The target is an acylphosphatase from the Parcubacteria group.

Target sequence: MKMLSLKIHGNVHGVFYRHAVWEKAKELNLRGYVKNMPDKTVEVKAVGEPEILEDLLEYCRKNPGLSQVEDIEAIWDERDPQSFAKEFDDFKVLHQ

Starting minibinder sequence: DAGPEVMQRRIRRNRSALMALIAEVQAETGSNEDDPEATLEFIRLMRAGVRRMRDVMSAELRRYIIEGVLDRAEREIRAAQ

Modelled complex:
């Protein structure tokens, strides 16, 4: 189990990006969240198996919803994914 | 007839027109995507706008955006209410 943190740049607010990511993450049985950030980026944090997290990352690059993704900053963290997994028992859309 | 990946490529080819419509509708609805009522209004205006884009987009692409993206998003919002 690992934790993947994404910061997603582009035309990603108001274009169903969070909804599309949420649907995919639920399909993949991942725990975590997707959130619009005040700086117009989208933040994704997910915990799960590395190969499944890679599937989520590739989905996030392929302009889900009506989005146009320009760049994704991805950070892989192996420290204490169990603590994060306890906080989230499913995958959620978080609001500002 | 075509899968989601093919349709996403078609969206990319029509990106300028689609982004212009999105910006116009966002200005109308106030861009509060955390408000379900504002999002449902955004969907309604987007659906109407996409239907008027017959000179820019094929019928297949318009149907994919309406049914594959907008109608699906609306169903999820209403199911959560």
């Amino acid at each position: 189990m690992k934790m993947l943190s994404l910061k997603i740049h582009g035309n990603v607010h108001g274009v169903f990006y969070r909804h599309a990511v949420w649907e995919k993450a639920k399909e993949l049985n991942l725990r975590g969240y997707v959130k619009n950030m005040p700086d117009k980026t989208v933040e994704v944090k997910a915990v799960g198996e590395p190969e499944i997290l890679e599937d989520l990352l590739e989905y996030c690059r392929k302009n889900p919803g009506l989005s146009q993704v320009e760049d994704i900053e991805a950070i892989w963290d192996e420290r204490d994914p169990q603590s994060f997994a306890k906080e989230f028992d499913d995958f959620k859309v978080l609001h500002q | 007839d075509a899968g989601p990946e093919v349709m996403q490529r078609r969206i990319r080819r029509n990106r300028s027109a689609l982004m212009a419509l999105i910006a116009e509708v966002q200005a109308e609805t106030g861009s509060n995507e955390d408000d379900p009522e504002a999002t449902l209004e955004f969907i309604r205006l987007m659906r109407a706008g996409v239907r008027r884009m017959r000179d820019v987009m094929s019928a297949e692409l318009r149907r994919y955006i309406i049914e594959g993206v907008l109608d699906r998003a609306e169903r999820e919002i209403r199911a959560a209410q």

All structures and binding effects described here were predicted by computation, and none was measured in a laboratory.

## Candidate 1

Ile11→Leu/Arg12→Glu/Asp34→Ile was predicted to bind far more weakly than the starting design, which remained the reference. The binder's Asp34 had formed a salt bridge with target Arg18 and a hydrogen bond with target His95, neither of which an isoleucine side chain can make. Binder Ile11 had no stable contact, and Arg12 only grazed the target. Losing the aspartate was thus a plausible cause, but the edits came together and the candidate could not be placed reliably on the target.

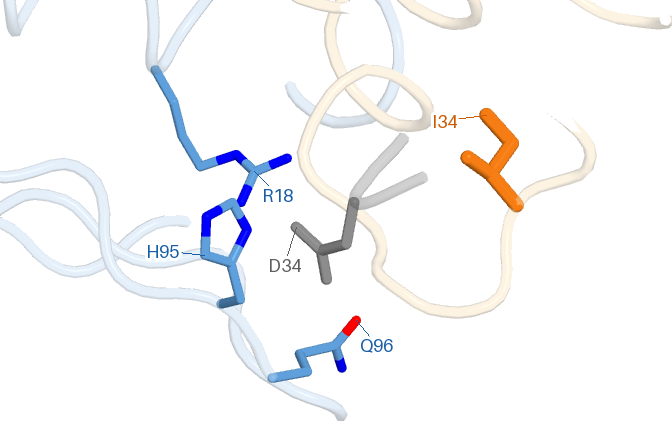
Asp34→Ile overlaid on the reference pose, with the old side chain gray, the new one orange, and target Arg18, His95 and Gln96 blue. In every panel, a dashed line is a polar contact in that particular model; some don't hold up in repeat predictions, and the text doesn't count them.

## Candidate 2

Thr29→Ile/Ser31→Phe/Glu76→Ser left predicted affinity about the same and was not kept. Serine removed a negative charge near target Glu23 but gave up most of the glutamate's contact with target His19. The new Ile29 made no lasting contact, and Phe31 merely brushed target Gly14. Elsewhere, binder Ile77 gained contact with target His19 while binder Ile22 lost target Val15 and Leu66, so gains and losses may have cancelled.

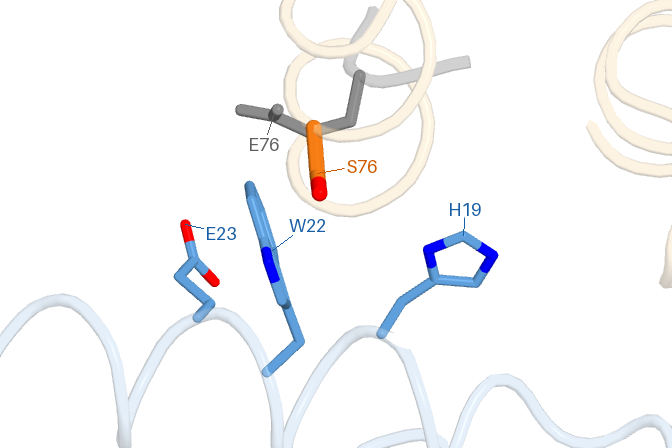
Glu76→Ser beside target His19, Trp22 and Glu23.

## Candidate 3

With Arg15→Leu, no real change in affinity was expected, and the reference stood. The arginine had rested against target Gln68, whereas leucine made no steady contact. That interaction apparently contributed little.

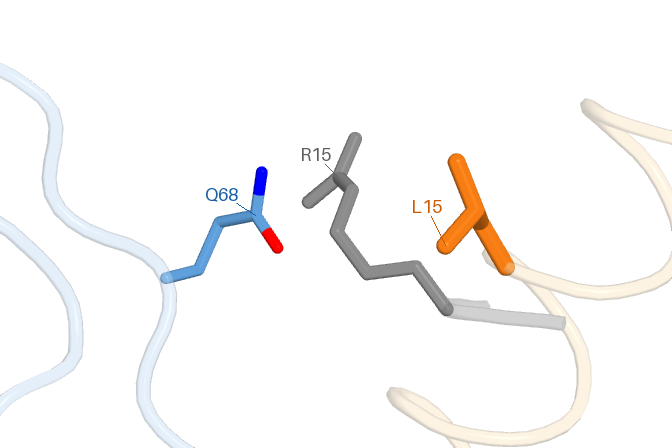
Arg15→Leu with target Gln68.

## Candidate 4

Pro4→Leu/Ala73→Arg was expected to enhance affinity greatly and became the reference. Binder Ala73 had touched only target Phe16, but arginine reached both Phe16 and His19. Its long side chain and flat, charged tip are well suited to lying against aromatic rings. Binder Phe42 also gained contact with target Leu66, and binder Val69 with target Phe16, while binder Leu70 and Glu76 lost packing contacts.

Position 4 had no steady target contact before or after, although replacing proline may have stabilized the first helix. The gain could not be assigned to either edit alone.

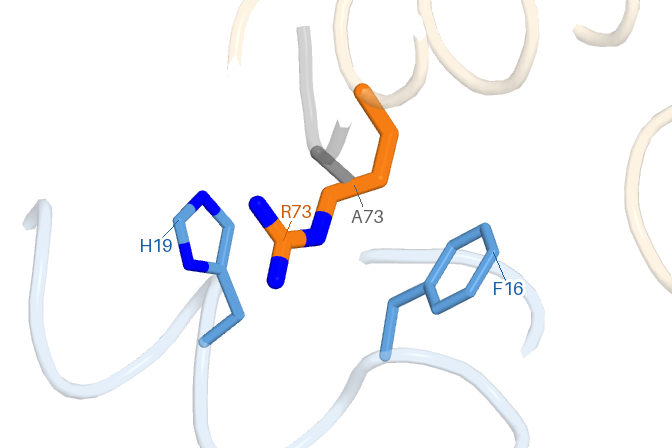
Ala73→Arg with target Phe16 and His19.

## Candidate 5

Ile11→Ser was predicted to tighten binding and was carried forward. Neither residue made a stable target contact, so contacts did not explain the result. The position lay in the loop between the binder's first two helices, where a small polar residue may have suited the turn better.

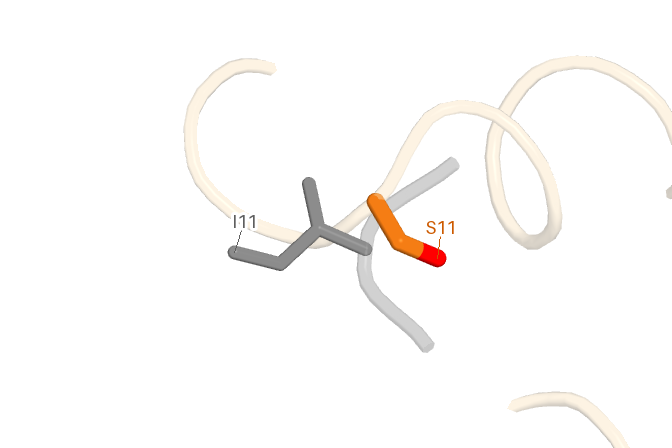
Ile11→Ser, with no target residue near enough to be drawn.

## Candidate 6

Thr39→Val made little difference to expected affinity, and the reference was unchanged. The edit exchanged a hydroxyl for a methyl group while preserving the branched shape, and both side chains lay against target Phe16. Binder Leu70 regained contact with that ring, to no evident benefit. Shape seemed to matter more here than polarity.

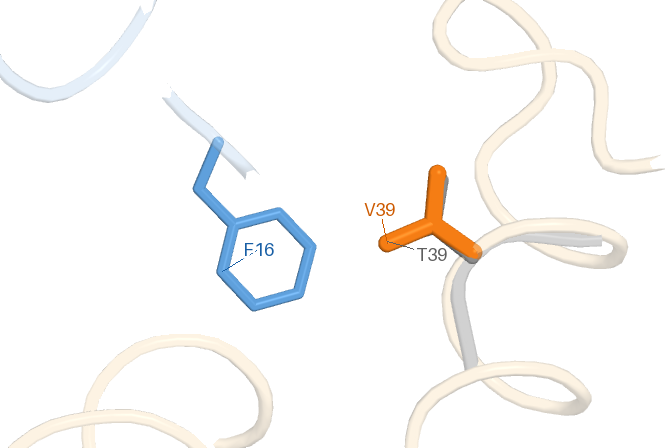
Thr39→Val beside target Phe16.

## Candidate 7

Leu4→Ile/Ile43→Ala/Val69→Ile was expected to reduce affinity and was set aside. In the reference, binder Leu4 now nestled against target Tyr59 and Pro64, but isoleucine only skimmed other residues of the nearby loop. Ala43 lost the contact that Ile43 had made with target Phe16. Ile69 kept target Phe16 and Leu66 but lost Gly65. A few contacts formed and broke elsewhere, yet poorer packing at the edited sites was a reasonable explanation.

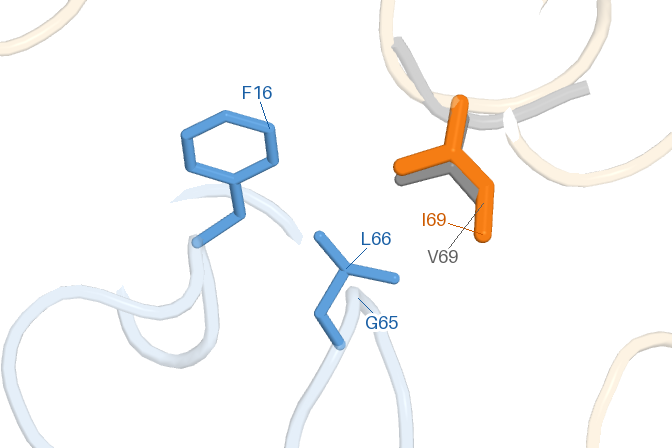
Val69→Ile among target Phe16, Gly65 and Leu66.

## Candidate 8

For Leu4→Trp/Met19→Ser/Ile22→Leu, binding was predicted to be much weaker, and the edits were dropped. No dependable pose emerged, leaving only the old contacts as a guide. Tryptophan may have been too bulky beside target Tyr59 and Pro64, and serine too short to replace methionine against target Asn11 and Gln68. Leucine also moved the branch point of a side chain that had met target Val15.

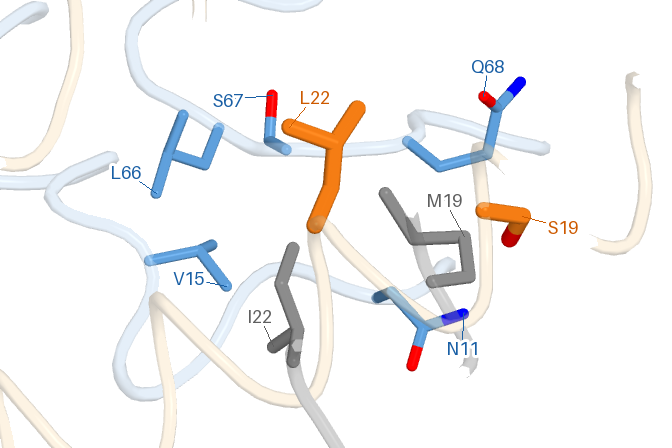
Met19→Ser/Ile22→Leu overlaid on the reference pose, with target Asn11, Val15, Leu66, Ser67 and Gln68.

## Candidate 9

A large reduction in affinity was expected from Ile22→Asp/Phe42→Tyr/Leu70→Gly, which was not adopted. Its position on the target was uncertain, but each edit carried a chemical risk. Aspartate put a charge where isoleucine had touched the nonpolar target Val15. Tyrosine added a hydroxyl to a ring that had sat against target Phe16 and Leu66. Binder Leu70 had only lightly touched the target, but glycine there could have destabilized the fourth helix.

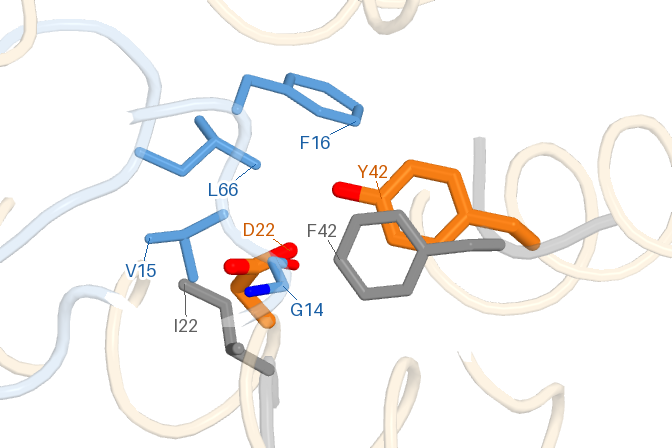
Phe42→Tyr/Ile22→Asp overlaid on the reference pose, with target Gly14, Val15, Phe16 and Leu66.

## Candidate 10

Asn14→Glu/Glu24→Arg/Thr39→Val was predicted to bind more tightly and took over as the reference. Binder positions 14 and 24 had no steady target contact in either form, and Val39 met target Phe16 as threonine had. Because the valine edit alone had changed little, the gain probably involved one or both of the others.

The new contacts arose elsewhere: binder Met7 met target Asn63, binder Ile65 met target Leu66, and binder Arg10 hydrogen-bonded to the backbone of target Ser67. The altered charges on the second helix may have subtly changed how the binder settled.

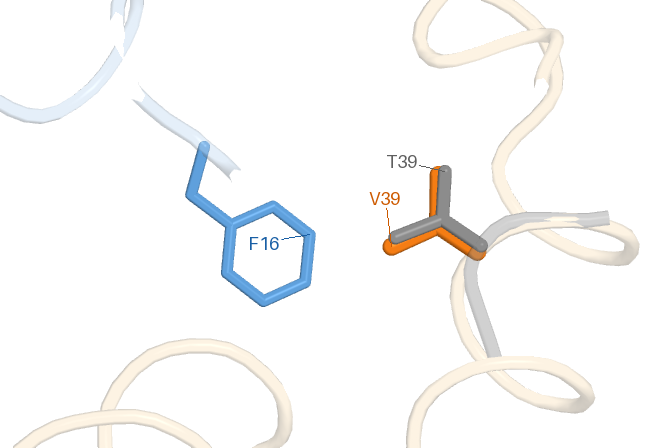
Thr39→Val against target Phe16.

## Candidate 11

Leu4→Gln/Met7→His/Val69→Tyr was expected to reduce affinity sharply and was discarded. Binder Leu4 had covered target Tyr59, Lys62 and Pro64, and Met7 had touched target Asn63 and Leu66. Their polar replacements held none of these contacts. Tyr69 gained a hydrogen bond to the backbone of target Gly65 but lost valine's contacts with target Phe16 and Leu66, and binder Phe42 also parted from that leucine. One hydrogen bond apparently could not repay so much lost packing.

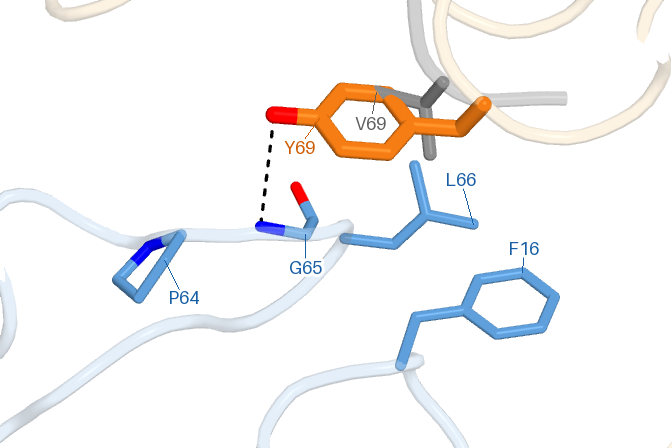
Val69→Tyr with target Phe16, Pro64, Gly65 and Leu66.

## Candidate 12

Weaker binding was predicted for Leu4→Ala/Gln8→Glu/Ile65→Met, so the reference held. Alanine retained only a glancing contact with target Lys62. Glu8 still lay against that lysine but lost the hydrogen bond to target Asn63, perhaps because glutamate lacks glutamine's amide donor. Met65 scarcely reached target Leu66, which isoleucine had contacted steadily. All three edits loosened the hold on the same target loop.

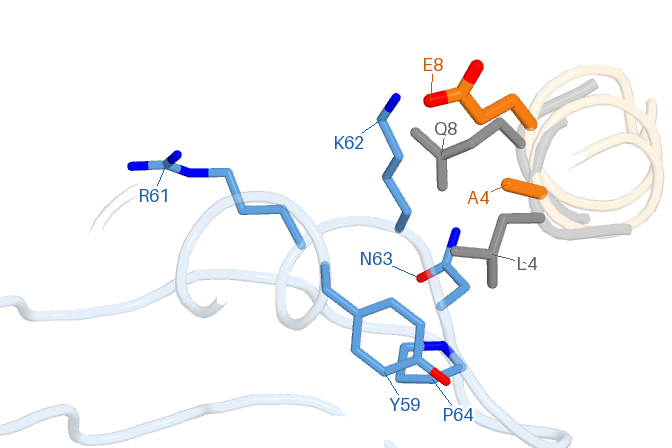
Leu4→Ala/Gln8→Glu near target Tyr59, Lys62, Asn63 and Pro64.

## Candidate 13

Arg10→Met/Gln26→Arg/Glu76→Ser lowered expected affinity and was not retained. Methionine could not reproduce the hydrogen bonds from binder Arg10 to target Gln68 and the backbone of target Ser67. Binder Gln26 had bonded to the backbone of target His13 and Gly14, and arginine kept only the first. Ser76 preserved a hydrogen bond to target His19 while removing the like charge near target Glu23, so the other two edits were the likelier cause.

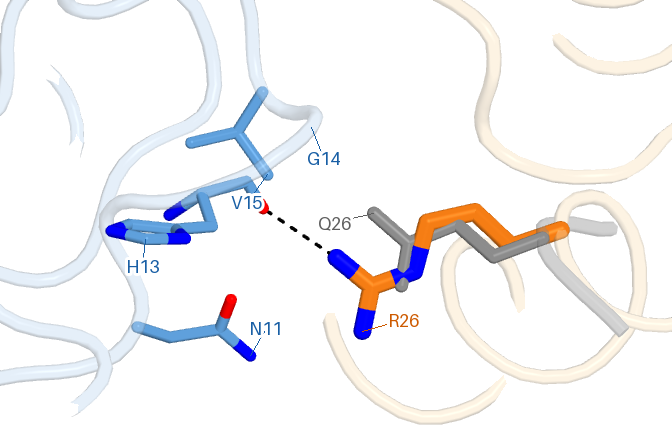
Gln26→Arg with target Asn11, His13, Gly14 and Val15.

## Candidate 14

Leu70→Lys/Arg72→Gln/Arg73→Met was predicted to bind much more weakly, leaving the reference in place. The bound arrangement was too uncertain to reveal new contacts. Glutamine could not maintain the salt bridge from binder Arg72 to target Glu23, and methionine replaced the arginine that had spanned target Phe16 and His19. Lysine introduced a charge at the edge of the nonpolar patch formed by target Phe16 and Leu66. Any of these could have contributed.

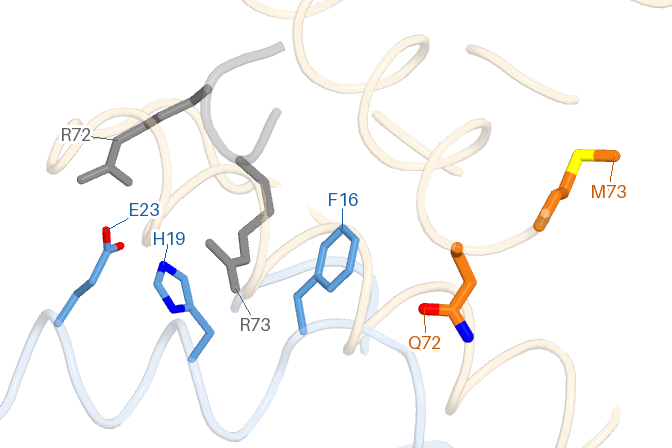
Arg73→Met/Arg72→Gln overlaid on the reference pose, with target Phe16, His19 and Glu23.

## Candidate 15

Predicted affinity was essentially unchanged by Met19→Ile, which was not carried forward. Isoleucine kept the contact with target Gln68 and lost the one with target Asn11, suggesting that the latter was dispensable.

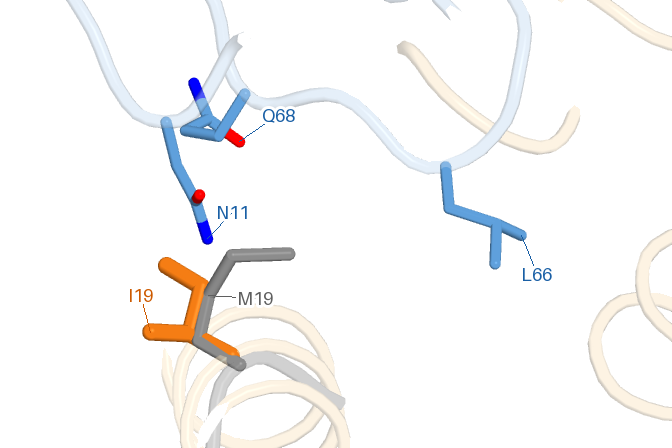
Met19→Ile with target Asn11, Leu66 and Gln68.

## Candidate 16

Arg15→Asp was expected to reduce affinity and was not kept. Aspartate actually gained a hydrogen bond and closer contact with target Gln68, which the arginine had only grazed in this reference. However, binder Met7 and Gln8 both lost their contacts with target Asn63. Since leucine had been tolerated here in the starting design, the cost probably came from introducing aspartate, which may have shifted the first helix, more than from removing arginine.

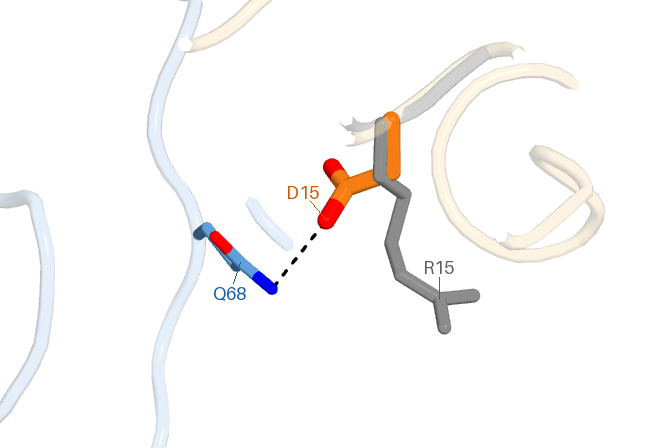
Arg15→Asp beside target Gln68.

## The final design

Candidate 10 was the best overall, carrying Pro4→Leu/Ile11→Ser/Asn14→Glu/Glu24→Arg/Thr39→Val/Ala73→Arg. It was predicted to bind far more tightly than the starting design, and its interface was modelled with confidence.

Final sequence: DAGLEVMQRRSRRERSALMALIARVQAETGSNEDDPEAVLEFIRLMRAGVRRMRDVMSAELRRYIIEGVLDRREREIRAAQ

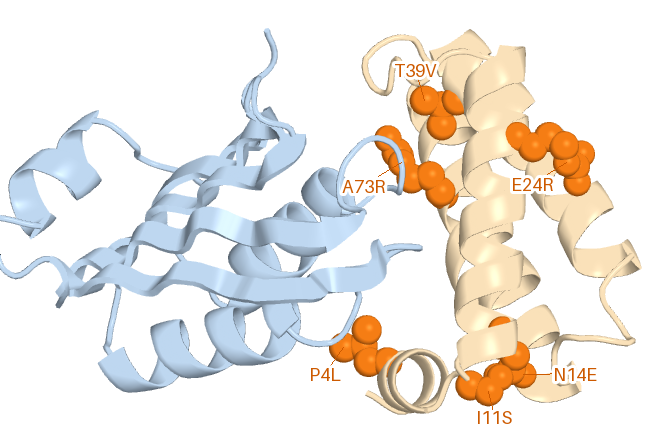
The final complex, with the target pale blue, the binder pale orange and the side chains that differ from the start as orange spheres.

## What the predictions favored

The predictions favored a close nonpolar fit around target Phe16 and Leu66, supplied by binder Val39, Phe42, Ile43, Ile65 and Val69, with Ile22 against target Val15. Threonine served equally well at binder position 39. On the binder's first helix, Leu4, Met7 and Gln8 held target Tyr59 and the loop from Lys62 to Leu66. Every candidate that replaced Leu4 had weaker predicted binding, though each also carried other edits.

Around this core, the favored designs paired polar groups precisely. Binder Glu33 and Asp34 offered negative charges to target Arg18, Arg72 offered a positive one to target Glu23, and Arg73 lay across target Phe16 and His19. Binder Gln26 and Arg10 hydrogen-bonded to the target's backbone. A small polar residue was preferred at binder position 11, while position 19 accepted methionine or isoleucine.

With the caution that most edits were tested in groups, the predictions argued against shrinking the nonpolar side chains, making them polar or much bulkier, and removing salt-bridge partners. They also disfavored aspartate at binder position 15, where a new hydrogen bond came with lost contacts elsewhere.